Side-chain changes at the interface between a nanobody and a PepSY-like protein

The target is a putative beta-lactamase-inhibitor-like, PepSY-like protein from Bacteroidota, possibly a single domain of it.

Target sequence: MKFTMLFFVLALSSGYAQAQKLKESEVPAAVKSAFAKRFPAVKQATWSKENATAFEAEFAVNHLEQSANFDAAGTWLATETEIKKGDLPSAVQATLSKEFAGYKIEEAEKAETSTGVFYEVEVEKGKTTYEIQISPEGKVLSKKEEKEGAEKD

Starting nanobody, numbered sequentially along the chain: QVQLVESGGRLVQTGGSLRLSCAASGDISNILSIGWFRQAPGKEREFVAAIRSADGDTYYADSVAGRFTISRDNAKNTVALQMNSLKPEDTAIYYCAAHVVPKYGPINVYWGQGTQVTVSS

Predicted structure:
């Protein structure tokens, strides 16, 4: 699998390293229980520790890549689902066309939390890549220039 | 914005007990969970205990289970960590942390400044 669905649960670019892979035994029982309750049809997930406070499950549902984040107590924090760029709301597409003219959309995800939905979009032009968080109404919530190749640099 | 202020850290003897407190203030209505982390010198910050806001369920790291108890006082917006049967390995700076959900966007994490716990032999 070559998809990179690594979005921070935390707001802002902070220079975090890539998520640390976890053995299942390293995942708290409360987290595994919360995952199983929320996603009862999912049989397999890859676990990682995205930061000091959050655990991430990566899995697929109906051929769509998803991730879900939980804290150590099993609190559901967010679910992210891969979507096609054409499935982005029209207001989001309009903002991207206006404010990121000439950028290619490389990846799009729908993010859900207990308070609502927002979109996470990766756009690229030449060597410049941005990670953008944007509301369904097209308001940019966050913009972060992505540093190239954490593995190589 | 959420502010977290820890208190109660001090020097105690092995086998002793200590109670830490975390006072939360600011926009606290959107706290999803709140808990304790600790960091010993030369080690990564590690999870200790947490309470989920929705139902009050608690969870503990294996290293402290049975010895530590987390509790909350919703009227005073405080979370306490009762630490019994303390060991030298519990020596660390203890941090309060909270996950907060905004109306839009990713979950925010807020940290307190930390309180030092030292357990002597």
């Amino acid at each position: 699998m070559k998809f990179t669905m690594l979005f921070f649960v935390l707001a802002l670019s902070s220079g975090y390293a890539q998520a640390q892979k976890l053995k299942e035994s390293e995942v708290p029982a409360a987290v595994k229980s919360a995952f199983a309750k929320r996603f009862p049809a999912v049989k397999q997930a890859t676990w990682s520790k995205e930061n000091a406070t959050a655990f991430e499950a990566e899995f697929a549902v109906n051929h769509l890549e998803q991730s879900a984040n939980f804290d150590a107590a099993g609190t559901w924090l967010a679910t992210e689902t891969e979507i096609k760029k054409g499935d982005l709301p029209s207001a989001v597409q309009a903002t991207l066309s206006k404010e990121f003219a000439g950028y290619k959309i490389e990846e799009a995800e729908k993010a859900e939390t207990s308070t609502g939905v927002f979109y996470e979009v990766e756009v690229e032009k030449g060597k410049t890549t941005y990670e953008i968080q944007i509301s369904p109404e097209g308001k940019v919530l966050s913009k972060k220039e992505e540093k190239e190749g954490a593995e190589k640099d | 914005q959420v502010q977290l202020v820890e208190s109660g850290g001090r020097l105690v003897q092995t086998g002793g007990s200590l109670r830490l407190s975390c006072a939360a203030s600011g926009d606290i209505s959107n706290i999803l969970s709140i808990g304790w982390f600790r960091q010993a010198p030369g080690k990564e910050r590690e999870f200790v205990a947490a309470i989920r806001s929705a139902d009050g369920d608690t969870y503990y790291a294996d290293s402290v289970a049975g010895r530590f108890t987390i509790s909350r006082d919703n009227a005073k917006n405080t979370v306490a960590l009762q630490m019994n049967s303390l060991k030298p390995e519990d020596t660390a700076i203890y941090y309060c942390a909270a996950h907060v959900v905004p109306k839009y966007g990713p979950i925010n994490v807020y940290w307190g400044q930390g309180t030092q716990v030292t357990v002597s032999s």

All structures and effects on binding described here are computational predictions, and none has been measured.

The first variant, P106Y in CDR3, is a far poorer predicted binder than the starting design. Pro106 rests against Leu10, Ala11, Phe118 and Gln133 of the target, whereas with tyrosine the nanobody cannot be placed reliably. The large ring may not fit there, or the loop may need the backbone restraint that proline supplies.

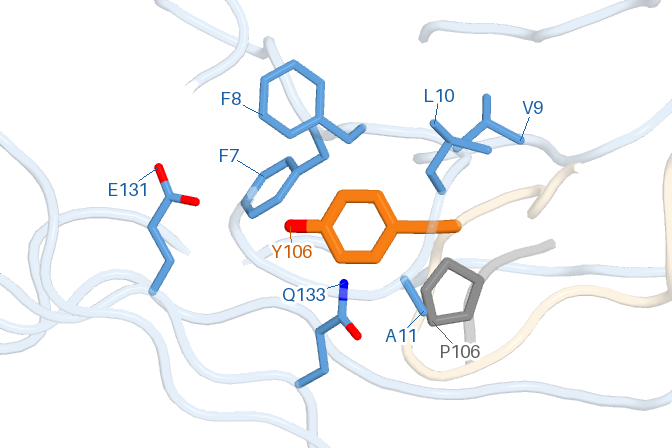
P106Y laid onto the earlier pose near target Val9, Leu10, Ala11 and Gln133, with the old side chain gray, the new one orange and target residues blue. Dashes in these pictures mark polar contacts in a single prediction; the description keeps to bonds found in a majority of the models.

With I107V, also in CDR3, the modelled interaction gets stronger. Ile107 packs against target Leu77 and forms a main-chain hydrogen bond with Val9. Valine keeps both, extends the main-chain bonding to Ala11 and adds packing against Leu10. Removing a methyl group plausibly lets the loop lie closer to this stretch of the target, and the variant becomes the running best.

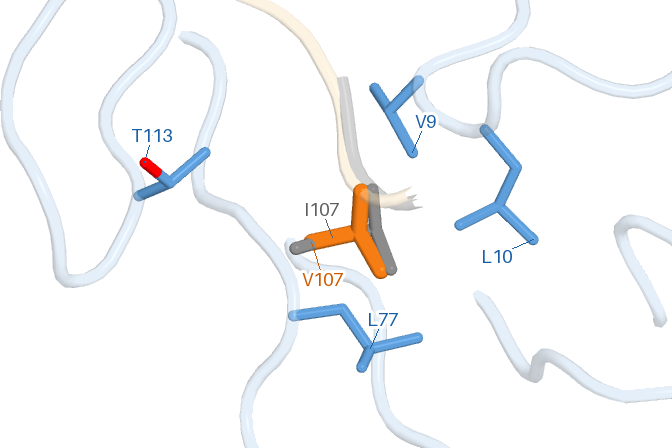
I107V beside target Val9, Leu10, Leu77 and Thr113.

The pair L32D/Y110D is expected to reduce affinity sharply. Leu32 in CDR1 only grazes target Thr75, Trp76, Leu77 and Ser114, and Tyr110 in CDR3 has no persistent target contact, yet the variant has no dependable binding pose. Replacing large, mostly nonpolar side chains with charged ones could disturb the loops themselves, although the two effects cannot be separated.

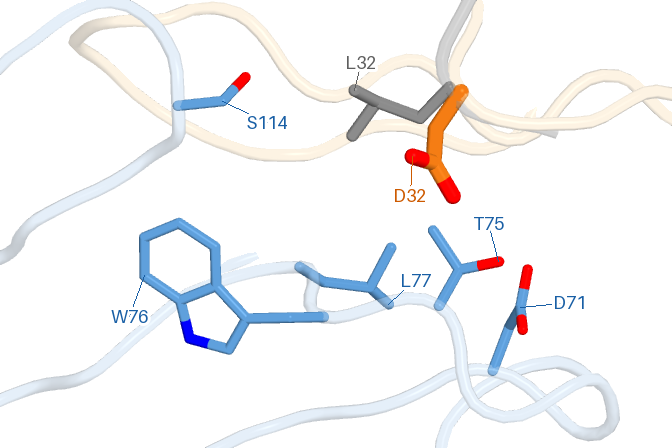
L32D laid onto the earlier pose, near target Asp71, Thr75, Trp76, Leu77 and Ser114.

Predicted binding is essentially unchanged by N108Q in CDR3. Asn108 brushes target Ala11, and the longer glutamine finds no lasting partner. Elsewhere, nanobody Tyr59 gains packing on target Pro28 and Ala72 while Pro106 loses Leu10. The amide at position 108 seems to contribute little, and asparagine is retained.

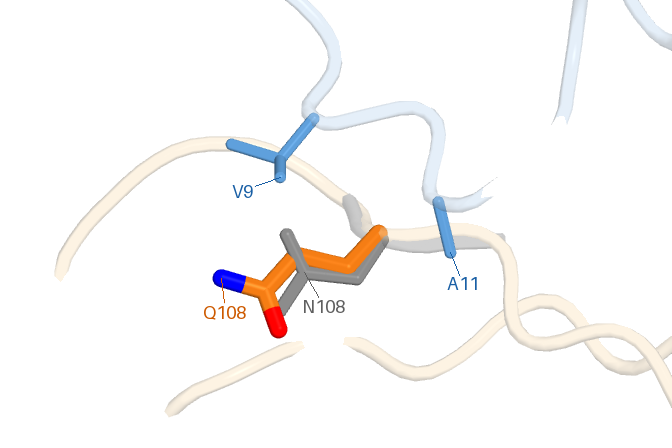
N108Q near target Val9 and Ala11.

R52H in CDR2 gives a poorer predicted binder. Arg52 packs on target Thr75 and hydrogen-bonds to the backbone of Ala73. Histidine keeps the packing but bonds to Thr75 instead, through both its backbone and side chain. Nanobody His99 gains a hydrogen bond to target Asp71, but packing is lost between Ser33 and Thr75, Val101 and Thr113, and Pro106 and Leu10. Arginine's reach to the Ala73 backbone may suit this loop better, so it stays.

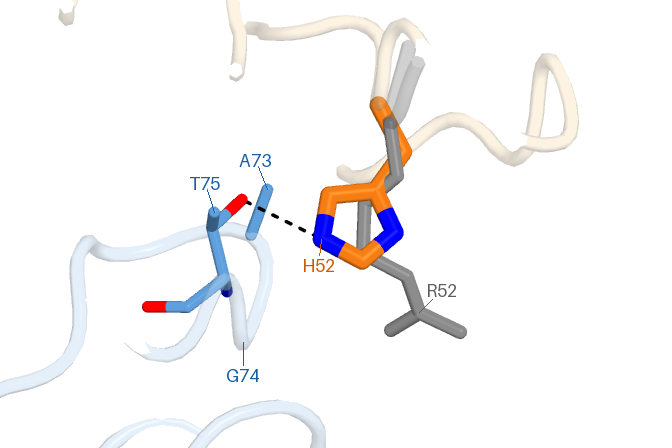
R52H against target Ala73, Gly74 and Thr75.

The next variant, S33T/K103N, is expected to enhance affinity. In CDR1, Ser33 hydrogen-bonds to target Asp71 and packs on Thr75; threonine hydrogen-bonds to both and packs on Asp71. In CDR3, Asn103 keeps the bond that the backbone of Lys103 makes to Thr115. Nanobody Leu32 also settles onto Thr75 and His99 bonds to Asp71, while Val101 loses Thr113. Threonine retains the hydroxyl and adds a methyl group, which could firm up this polar cluster, but neither mutation is tested alone. Both are carried into the new running best.

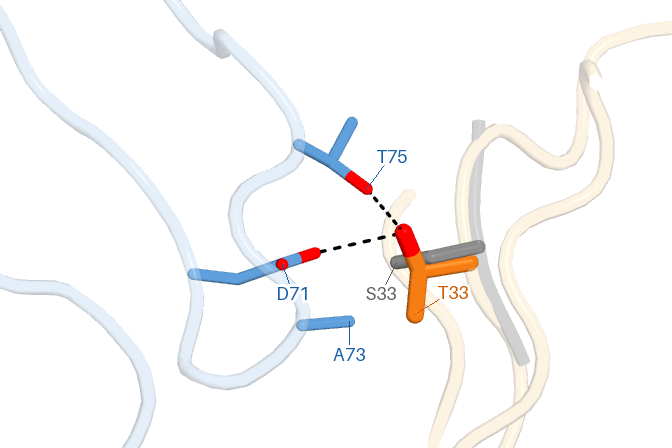
S33T with target Asp71, Ala73 and Thr75.

The modelled interaction becomes much weaker with P106D/V107I. Pro106 packs on target Phe118 and Gln133, and Val107 on Leu10 and Leu77, but neither replacement holds a stable contact. The hydrogen bonds from His99 to Asp71 and from Asn103 to Thr115 also disappear, although Pro102 gains packing on target Thr113. A carboxylate is an unlikely match for a phenylalanine ring, and isoleucine has already fared worse than valine, so both mutations may contribute.

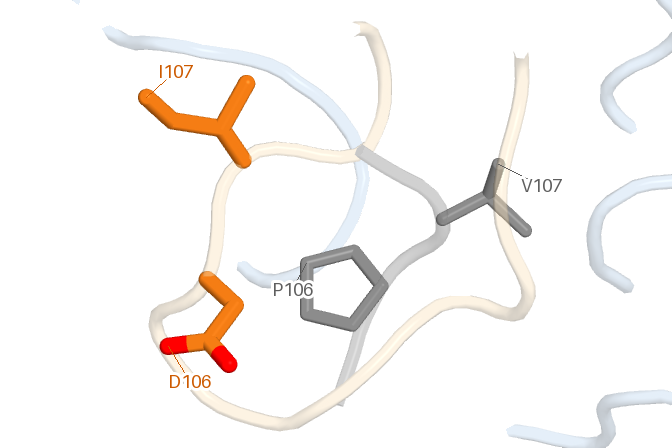
P106D/V107I with the earlier binder laid onto the new pose, where no target residue is near enough to be drawn.

A large loss of affinity is predicted for G105A/V107D. Gly105 lies loosely against target Thr113, Phe118 and Leu141, whereas alanine just reaches Gln133, and Asp107 gives up valine's packing on Leu10 and Leu77. The nanobody shifts: Arg52 loses Thr75, Asn103 loses Thr115 and Pro106 loses Phe118, while Pro102 picks up Thr113. A charge between leucines is probably costly, and alanine may restrict the loop, but their shares are unresolved.

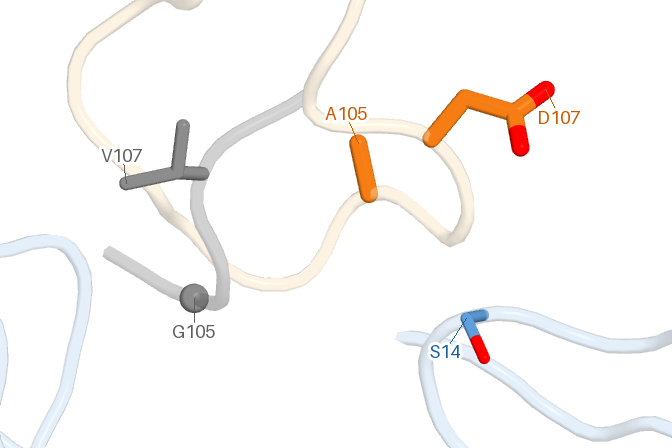
G105A/V107D near target Ser14, with the earlier binder laid onto the new pose.

V109T in CDR3 leaves the modelled interaction about as strong as that of the running best. Val109 packs on target Thr53, while the similarly shaped but more polar threonine only skims Thr53 and Leu12. This packing appears to be a minor part of the interface, and valine is kept.

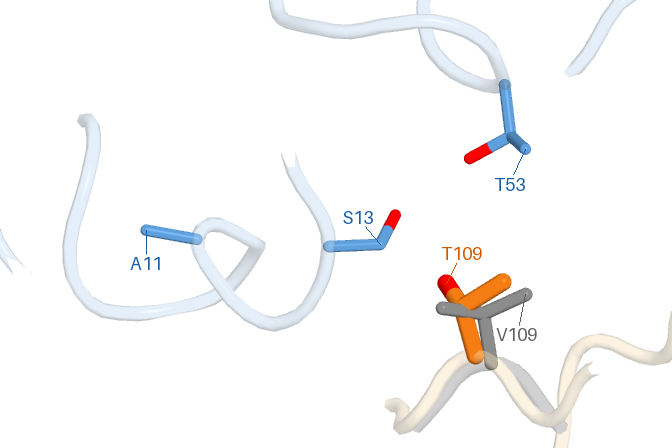
V109T near target Ala11, Ser13 and Thr53.

Making P102L in CDR3 weakens the modelled interaction. Leucine preserves the hydrogen bond from the backbone of residue 102 to target Thr115, but the neighbouring bond from Asn103 is lost. Proline's value may therefore lie in shaping the loop so that both backbone groups face Thr115.

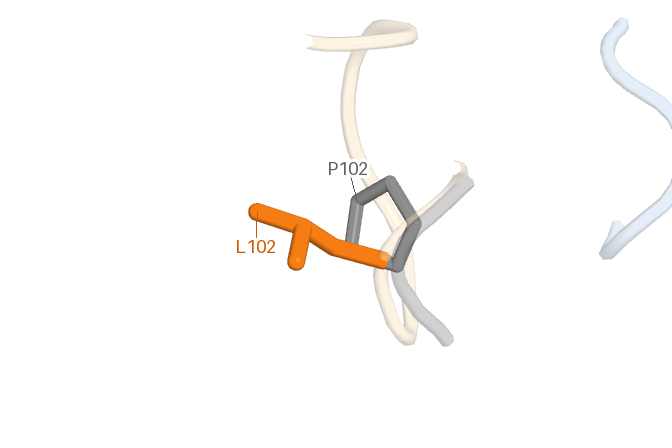
P102L, with no target residue close enough to be drawn.

The L32S variant is a much poorer predicted binder. Leu32 packs on target Thr75, whereas the small, polar serine makes no sustained contact, and the hydrogen bond from nanobody His99 to target Asp71 is lost as well. This single mutation shows that position 32 matters more than its modest contact suggests, perhaps because leucine also supports the surrounding loops.

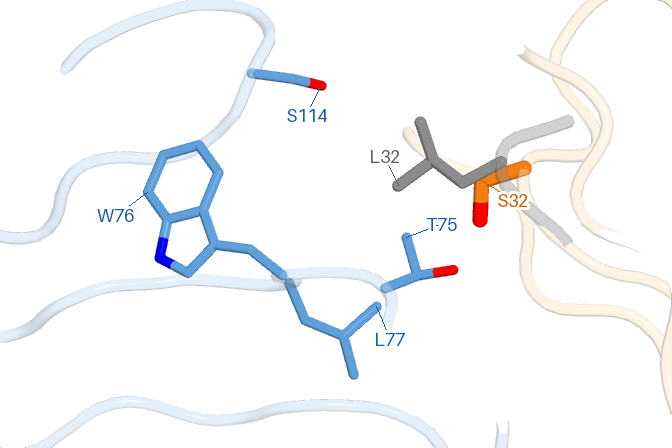
L32S beside target Thr75, Trp76, Leu77 and Ser114.

V107Y is expected to reduce affinity. In place of valine's packing on target Leu10 and Leu77, tyrosine lies against Val9, Asn69, Leu77 and Ala78 and hydrogen-bonds to Asn69. The ring reaches further across the target but gives up Leu10, and the new contacts apparently do not make up for the fit of the compact valine.

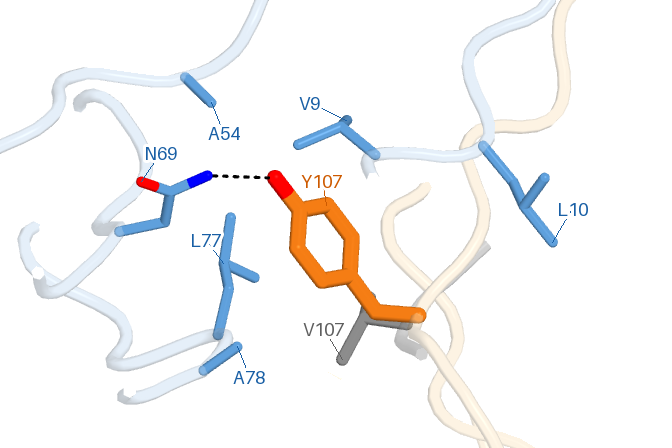
V107Y among target Val9, Leu10, Asn69, Leu77 and Ala78.

Combining mutations in CDR1 and CDR2, L32F/Y59D greatly weakens the modelled interaction. In the running best, Leu32 packs on target Thr75 and Tyr59 covers Ala30 and Ala73; the variant yields no trustworthy pose. Phenylalanine could crowd its site, and aspartate offers little nonpolar surface to the alanines, so either mutation or both could be responsible.

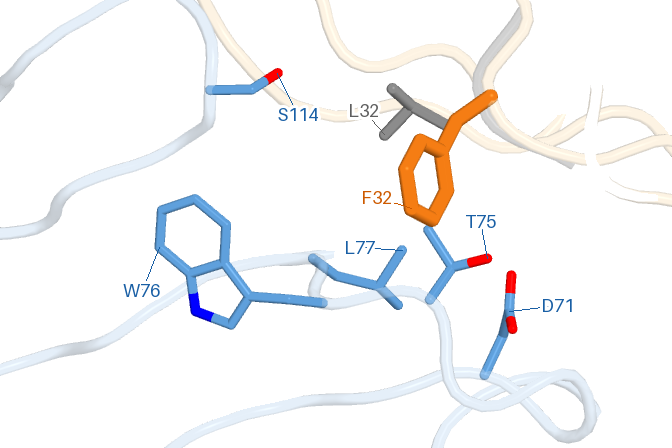
L32F laid onto the earlier pose, near target Asp71, Thr75, Trp76, Leu77 and Ser114.

Predicted affinity falls steeply with V107L. Like valine, leucine packs on target Leu10 and Leu77, and it also touches Thr113 and makes main-chain hydrogen bonds with Val9 and Ala11. These contacts do not explain the result. Size alone cannot either, since the larger tyrosine is less damaging, which suggests that the precise shape of the side chain matters.

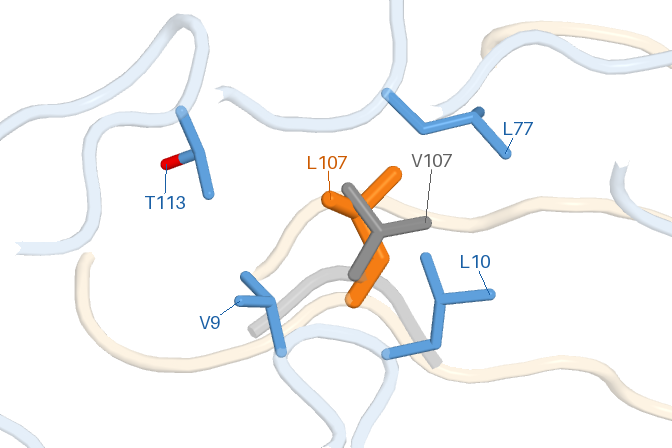
V107L beside target Val9, Leu10, Leu77 and Thr113.

H99Y/P106L in CDR3 produces a far poorer predicted binder. His99 hydrogen-bonds to target Thr53 and Asp71 and packs on both and on Leu77. Tyrosine retains the packing but bonds only to the Thr53 backbone. Leu106 keeps proline's contact with Phe118 and exchanges Gln133 for Phe8 and Val9. Nanobody Phe37 and Val109 gain packing on target Ala52 and Leu10, respectively, without compensating. Loss of the Asp71 bond and loss of proline's rigidity are both plausible causes.

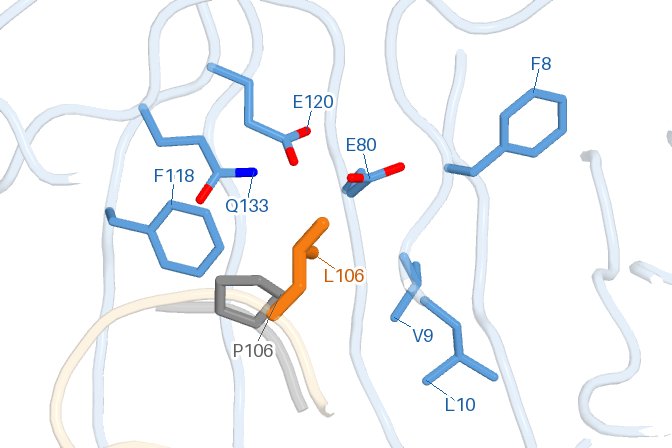
P106L among target Phe8, Val9, Leu10, Phe118 and Gln133.

The best design overall carries S33T/K103N/I107V. It is a far better predicted binder than the starting nanobody, and its interface is modelled with confidence.

Final sequence: QVQLVESGGRLVQTGGSLRLSCAASGDISNILTIGWFRQAPGKEREFVAAIRSADGDTYYADSVAGRFTISRDNAKNTVALQMNSLKPEDTAIYYCAAHVVPNYGPVNVYWGQGTQVTVSS

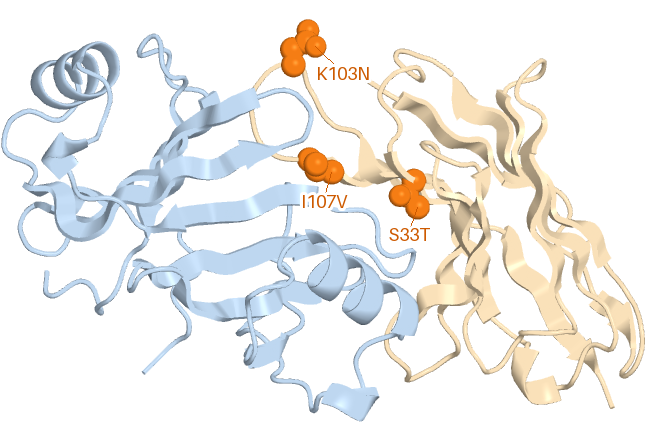
The final complex, with the target pale blue, the binder pale orange and the side chains that differ from the start shown as orange spheres.

The predictions favor a binder that meets this target with a polar cluster and a closely fitted CDR3. Around target Thr53, Asp71, Ala73 and Thr75, they favor hydrogen-bonding side chains: histidine at nanobody position 99, a long arginine at 52 and a small hydroxyl-bearing residue at 33, where threonine succeeds in combination with Asn103. Leucine at 32 supplies nonpolar packing beside them. Within CDR3, they favor proline at 102, where the loop backbone bonds to target Thr115, proline at 106 against Phe118 and Gln133, and a compact, β-branched valine at 107 against Leu10 and Leu77. Tyr59, Tyr104 and the framework residues Phe37, Phe47 and Trp111 add aromatic packing, though none is tested alone, while positions 108 and 109 tolerate the conservative changes tried.

The predictions argue against replacing either proline, enlarging residue 107, shortening Arg52 to histidine or making residue 32 small and polar. Every variant that introduces aspartate also fares badly, although each contains a second mutation. Additional contacts are not in themselves a sign of stronger predicted binding, and the modelled gains here come from small adjustments that preserve the existing fit.